# A nanobody against a circadian clock protein

Our starting design is a nanobody that lies across a helix and a neighbouring strand of a circadian clock protein, or possibly one domain of it. The structures and binding effects we discuss all come from evaluating computer-built models, with nothing measured.

The target: MTAAAMEQDGYNLRLYVAGQTPKSVAALANLKKLCETHLPGRYTIEVIDLMKDPALAQRDQIVAIPTLIRQLPEPLKRIIGDLSNAEKVLVGLDIAPS

The starting nanobody: QVQLVESGGGLVQVGGSLRLSCVVSGSDLSNSIMGWYRQAPGKRREMVADILSERLTLYAGSVKGRFTISRDNAKKTSYLQMNNVKPEDTGVYYCRLESFPSYWGQGTQVTVSS

A model of the two together, with the target as the first chain:
């Protein structure tokens, strides 16, 4: 397959954190594990560090950290917390089971 | 426009070491996860390591303690230091710039021999 086929993205995900705390690391680890299990080759994750870009909290209406937002597919979905419960995250993001 | 070029792959003996490099051109790396993935024949591509910063790195359980991911944003380069390699580490290693859209390199072959 071509490079375009290797760029498969079904889900564009944004994870908001405030610094590199144990909670932030756990949230990213949980999210990556979930995506590699249920969305292999079909996701991208952008990490937004609100300590570096504080204005983005107001722009994106982030009221707690960590917060996960599914940007694509529409409509936007939000999950607050460390993302440790995979089933809850999959339901909250409306991700089709395996 | 955005290009990722892996290098450093090759043949390595069991227990040996190898260092992979991925140079990125055409993109700003700040706030992007850089990753290394691998694919063995007959298997799906799997995550090996991800890095956002020196304090935010993730590893697959099978490589934890043996592999180290690092990055140099000034050189737009990600590194994967592979130590104490095992036969199951054999495969094509891909670097990834995780962004919208995500970009992938063409891959570099790593073959672990006895």

Numbering runs sequentially along each chain, without an antibody scheme. On the helix, target K32 forms salt bridges with binder D50 and E98, while binder L56 and L58 cover target L28. Binder CDR3 follows the strand around target T44 and I45, and framework residues reach target E36 and E7. Each mutant is built on the running best, initially this design, and compared with it.

## The CDR2 and CDR3 loops

We begin with R to Y at position 55, P to I at position 101 and Y to M at position 103. The modelled interface deteriorates sharply. Binder R55 originally rests against target Q20, while the other two have no lasting contacts. The mutant cannot be placed reliably, and we cannot separate the three effects.

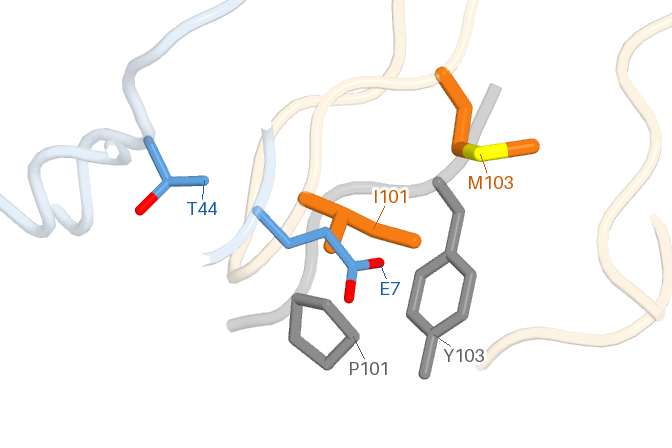
P to I at position 101 and Y to M at position 103, with old side chains gray, new ones orange and target E7 and T44 blue. Each close-up shows one of several predicted models, with close polar atoms joined by dashes; some don't hold up in repeat predictions, and the text doesn't count them.

With S to N at position 102, predicted affinity falls. The serine grazes target E7 and T44; the asparagine holds neither. The pose shifts, separating binder L56 from target Q20 and binder F100 from target E46. Perhaps this spot favors a small side chain.

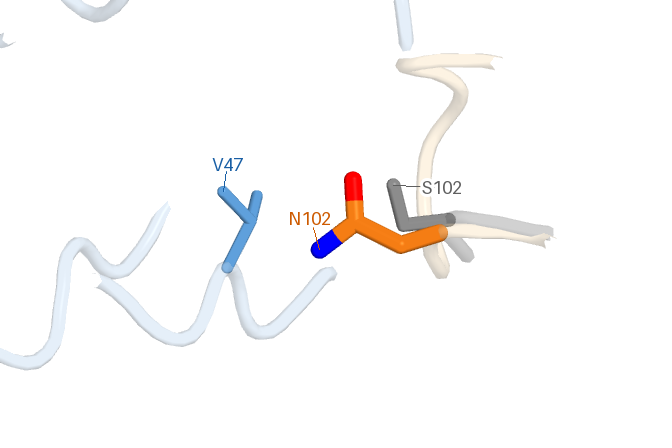
S to N at position 102 with target V47, the old binder laid onto the new pose.

Next come L to R at position 58, E to V at position 98 and S to D at position 102. This mutant comes out far behind in the prediction and has no dependable pose. Binder L58 had covered target L28, A29 and K32, and binder E98 had paired with that lysine. Adding a positive charge there while removing a negative one is plausibly costly, as may be an acid near target E7.

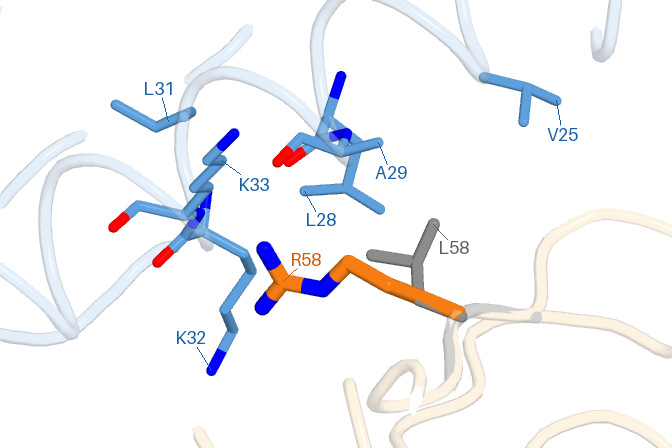
L to R at position 58 on the earlier pose, with target L28, A29 and K32 among the residues drawn.

Combining N to L at position 31, L to I at position 58 and S to N at position 99 is predicted to be damaging. Binder N31 had only skimmed target E46, V47 and K52, and binder S99 target T44. Isoleucine branches nearer the backbone than leucine and might fit the helix less well, but the placement is too uncertain to tell.

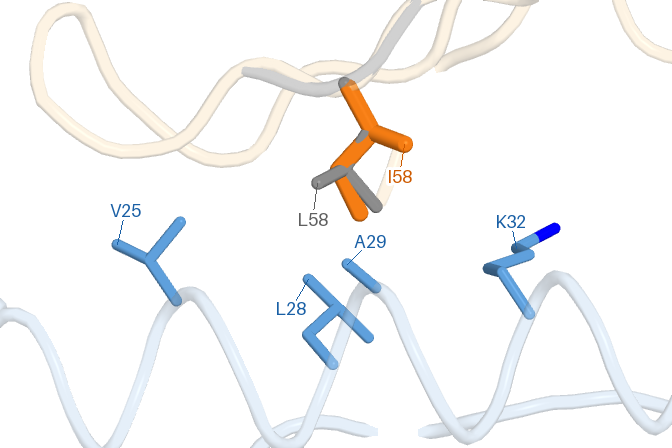
L to I at position 58 on the earlier pose, beside target V25, L28, A29 and K32.

## Around target Q20 and K32

On its own, R to Y at position 55 comes out behind in the prediction. The arginine lies against target Q20, whereas the tyrosine only brushes target V25. The bulky ring seems to offer little in exchange.

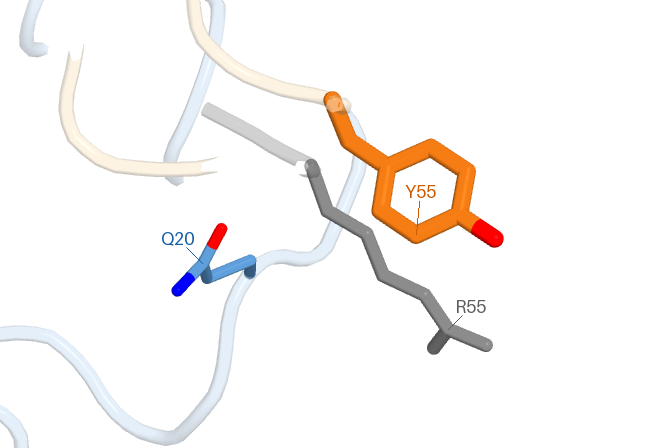
R to Y at position 55, beside target Q20.

Changing D to Y at position 50 makes predicted affinity fall steeply. The aspartate sits against target K32 and forms a salt bridge with it; with tyrosine, no trustworthy pose emerges. A large neutral ring probably fails here through lost charge pairing, crowding or both.

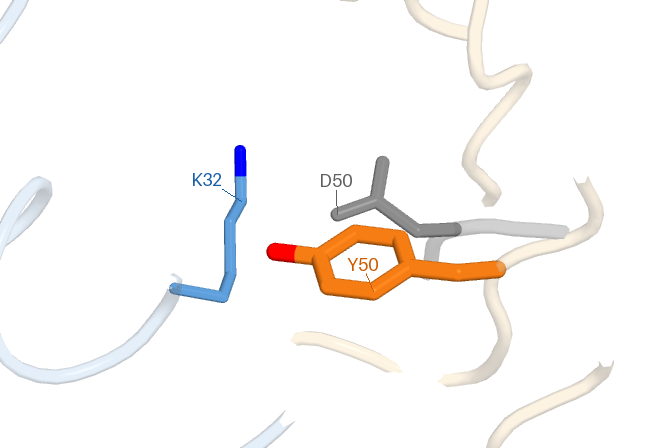
D to Y at position 50, beside target K32.

## Along the target strand

Now take S to R at position 30, S to G at position 99 and P to L at position 101. The modelled interface improves, and this mutant becomes the running best. Binder position 30 stays clear of the target, while L101 gains a light touch on target T44. Where the serine only grazed T44, binder G99 hydrogen-bonds to it through the backbone. Binder F100 trades its packing against target T44 and E46 for a backbone hydrogen bond to target N12. The loop may be settling differently against the strand.

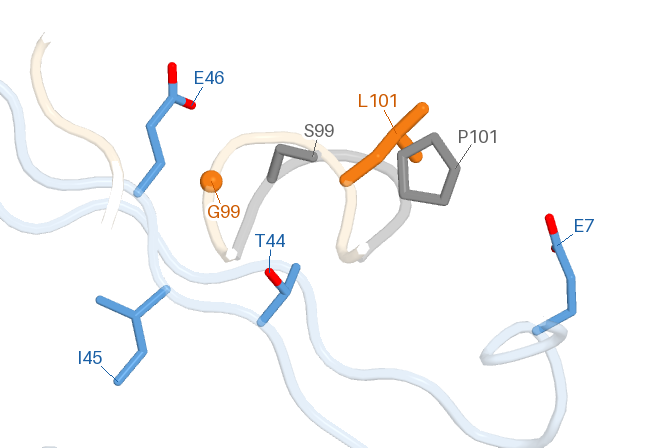
P to L at position 101 and S to G at position 99, with target E7, T44, I45 and E46.

The reversal G to S at position 99 is predicted to be strongly deleterious. The glycine's backbone bond to target T44 gives way to an unresolved pose. This isolates glycine as important in the current loop, perhaps because it permits backbone angles that serine resists. The starting loop accommodates serine, so context matters.

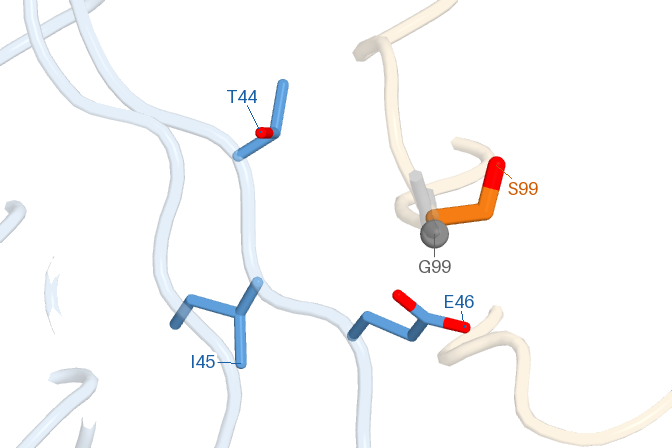
G to S at position 99, with target T44, I45 and E46.

After E to R at position 98, the modelled interface deteriorates severely. The glutamate bridges to target K32, lies along target T44 and I45, and hydrogen-bonds to the I45 backbone. The arginine mutant finds no convincing placement, as we might expect from putting a positive charge near both target K32 and binder R96.

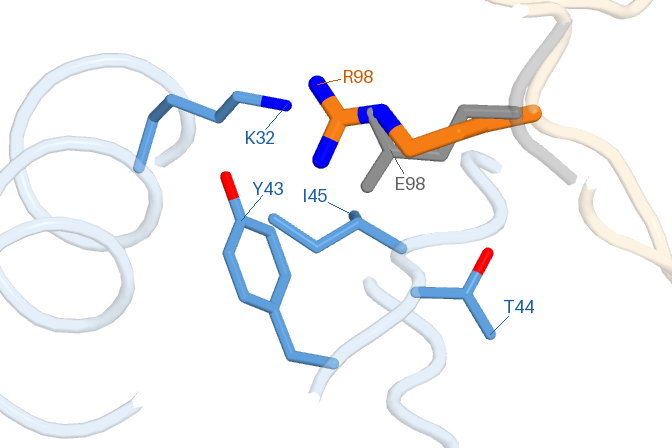
E to R at position 98 on the earlier pose, with target K32, Y43, T44 and I45.

## The flanks of the interface

Together, R to G at position 55, L to I at position 56 and F to S at position 100 are predicted to be advantageous, and all three join the running best. Binder G55 gives up the arginine's faint contacts with target Q20 and V25. Binder I56 nestles against those two residues, where the leucine covered target V25 and L28. Binder S100 loses the backbone bond to target N12 and only skims the strand.

Nearby, binder L52 picks up target L28. Binder E54 gains a salt bridge to target K52, though it also nears the like-charged target D49, and binder S53 loses its hydrogen bond to target Q20. The benefit may come from CDR2 reseating, but no single mutation can claim it.

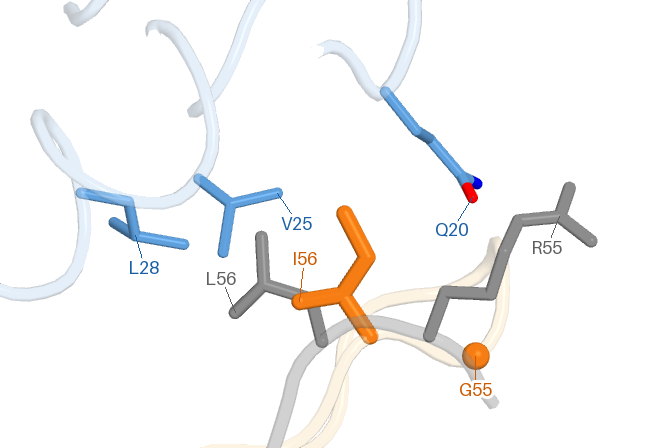
L to I at position 56 and R to G at position 55, with target Q20, V25 and L28.

With S to V at position 53, S to E at position 102 and Y to F at position 103, predicted affinity drops sharply. In the running best, binder S53 brushes target K52, binder S102 hydrogen-bonds to target T44 and backbone to backbone with target E7, and binder Y103 leans on target M6. The mutant adopts another pose, in which none of these positions keeps a stable contact. Repulsion between the new glutamate and target E7 is one possible cause.

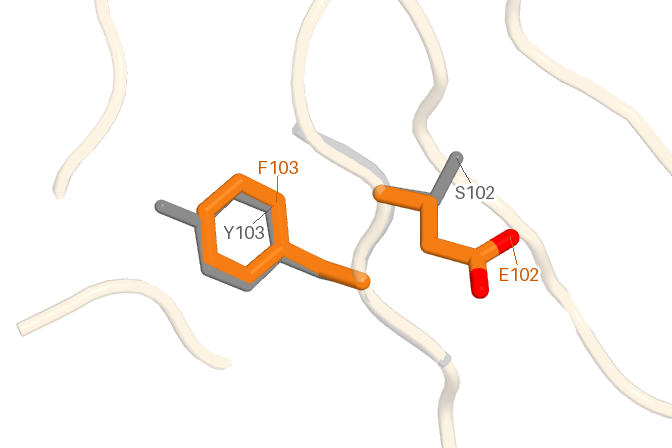
S to E at position 102 and Y to F at position 103, the old binder laid onto the new pose, with no target residue close enough to draw.

We return to E to R at position 98, now in the updated background, and it comes out far behind in the prediction. The glutamate's links to target K32, T44 and I45 again give way to an uncertain pose. The intervening mutations do not appear to make a charge reversal acceptable.

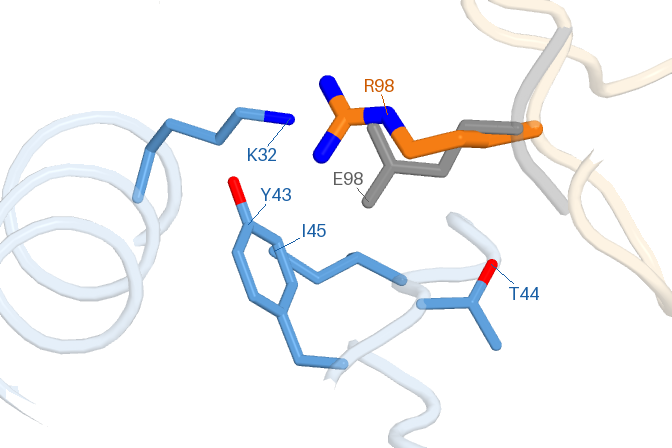
E to R at position 98 laid onto the earlier pose, beside target K32, Y43, T44 and I45.

For N to R at position 31, predicted affinity rises, and the mutant takes over as the running best. The asparagine only grazes target E46 and V47. The arginine forms salt bridges with target E46 and D53 and rests against target I48. Its length and charge apparently suit a pair of acids beside a hydrophobic residue. Elsewhere, binder R96 gains a salt bridge to target E7, while binder Q106 loses a hydrogen bond to the backbone of target A3.

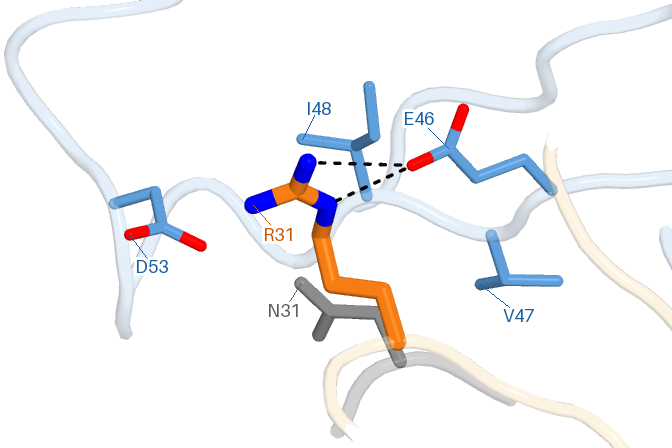
N to R at position 31, with target E46, V47, I48 and D53.

## Binder position 98 and the surrounding loops

Consider R to Y at position 30, L to K at position 52 and E to Y at position 98. The set is predicted to be highly damaging. The nanobody moves: binder Y98 leaves the K32 site for target Q71 and L72, and binder K52 trades the leucine's hold on target L28 and V47 for glancing contact with target N12 and T44. Binder Y30 reaches target D53, L56 and R59, which the arginine did not, but new contacts in a different pose need not compensate for those lost.

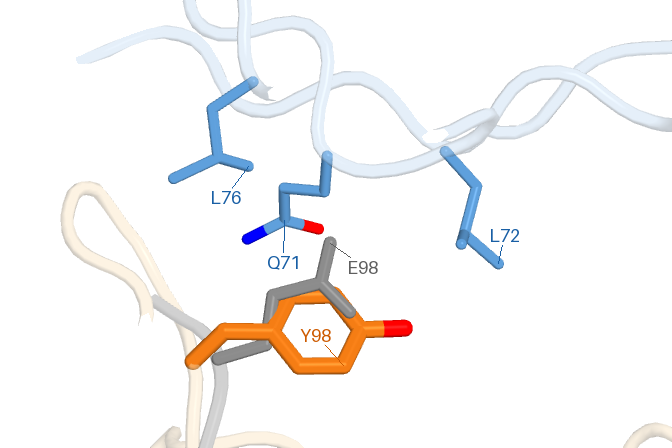
E to Y at position 98 with target Q71, L72 and L76, the old binder laid onto the new pose.

Under E to Q at position 98, G to S at position 99 and S to F at position 100, the modelled interface deteriorates greatly. Binder Q98 keeps a hydrogen bond to target K32 but loses the salt bridge and the grip on the strand. Binder S99 lacks the backbone bond to target T44, and F100, like the serine before it, only skims the surface. Binder R96 also loses target E7. Since serine at 99 was costly alone, we cannot blame only the missing charge.

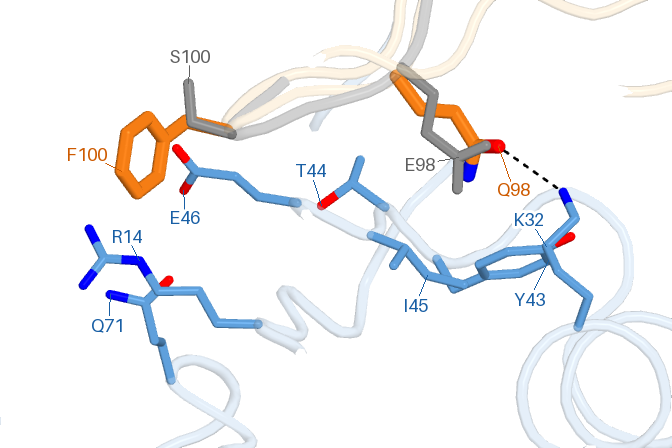
E to Q at position 98 and S to F at position 100, with target K32 and Y43 through E46 among the residues drawn.

The mutant with E to P at position 54, E to D at position 98 and S to D at position 100 trails far behind in the prediction. Proline gives up the glutamate's contacts with target Q20 and K52. Binder D98 still holds target T44 and I45 but no longer bridges to target K32, presumably because it is shorter. Binder D100 brings negative charge close to target E46, which the serine merely brushed. Each change could contribute.

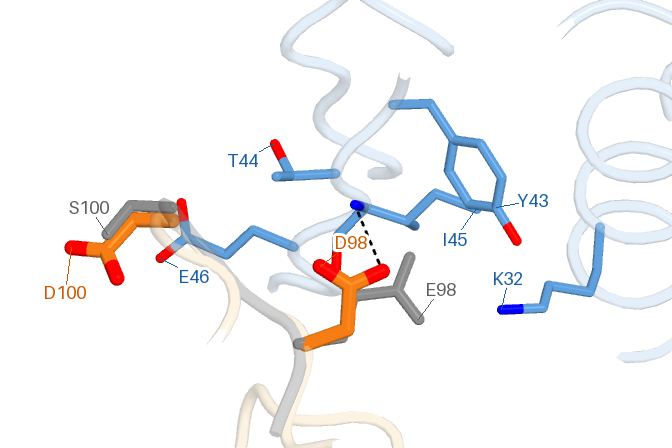
E to D at position 98 and S to D at position 100, with target K32 and Y43 through E46.

With R to D at position 30, E to L at position 98 and L to S at position 101, predicted affinity falls. Binder D30 sits near the like-charged target D53, and binder S101 loses the leucine's contact with target M6. Binder L98 fits against target K32, Y43, T44 and I45 but supplies neither the salt bridge nor the hydrogen bond. Packing may replace only part of what glutamate does.

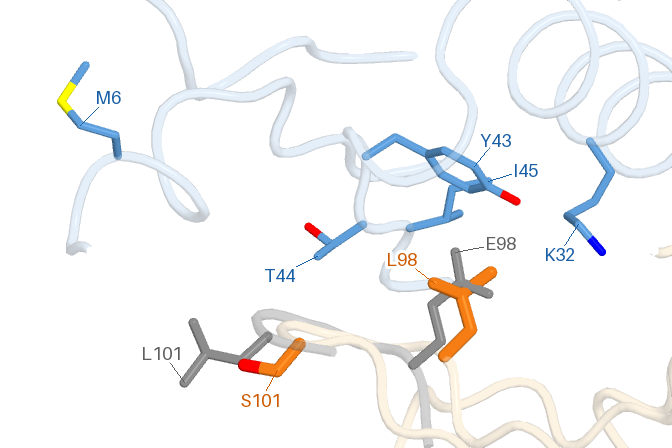
E to L at position 98 and L to S at position 101, with target M6, K32, Y43, T44 and I45.

## What this target wants

The best design overall is the mutant that introduced R31, and it comes out far ahead of the start in the prediction, with a confidently modelled interface. It also carries binder R30, G55, I56, G99, S100 and L101.

Its sequence: QVQLVESGGGLVQVGGSLRLSCVVSGSDLRRSIMGWYRQAPGKRREMVADILSEGITLYAGSVKGRFTISRDNAKKTSYLQMNNVKPEDTGVYYCRLEGSLSYWGQGTQVTVSS

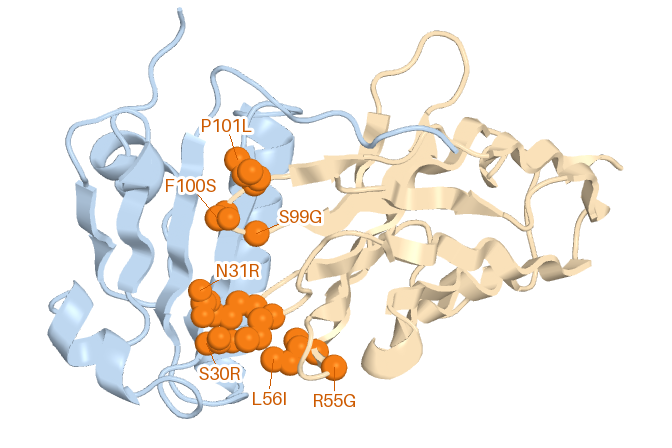
The final complex, with the target pale blue, the binder pale orange and side chains that differ from the start as orange spheres.

The predictions favor acids around target K32: aspartate at binder position 50 and glutamate at 98, which reaches both the lysine and the strand. They favor arginine at binder position 31, facing target E46 and D53, and glycine at 99, whose backbone bonds to target T44. Single mutations support each of these choices, as well as a small serine at binder position 102.

With less direct evidence, they favor aliphatic side chains at binder positions 52, 56 and 58 over target V25, L28, A29 and V47, with binder E54 paired to target K52. Binder L101, Y103 and W104 hold the target's N-terminal stretch around M6 and E7.

The models argue against positive charge at binder position 98, tyrosine at 50 or 55, and a side chain at 99 in this loop. Combined mutations also caution against charges on the hydrophobic patch, and against acids at binder positions 30, 100 and 102, near the target's own D53, E46 and E7.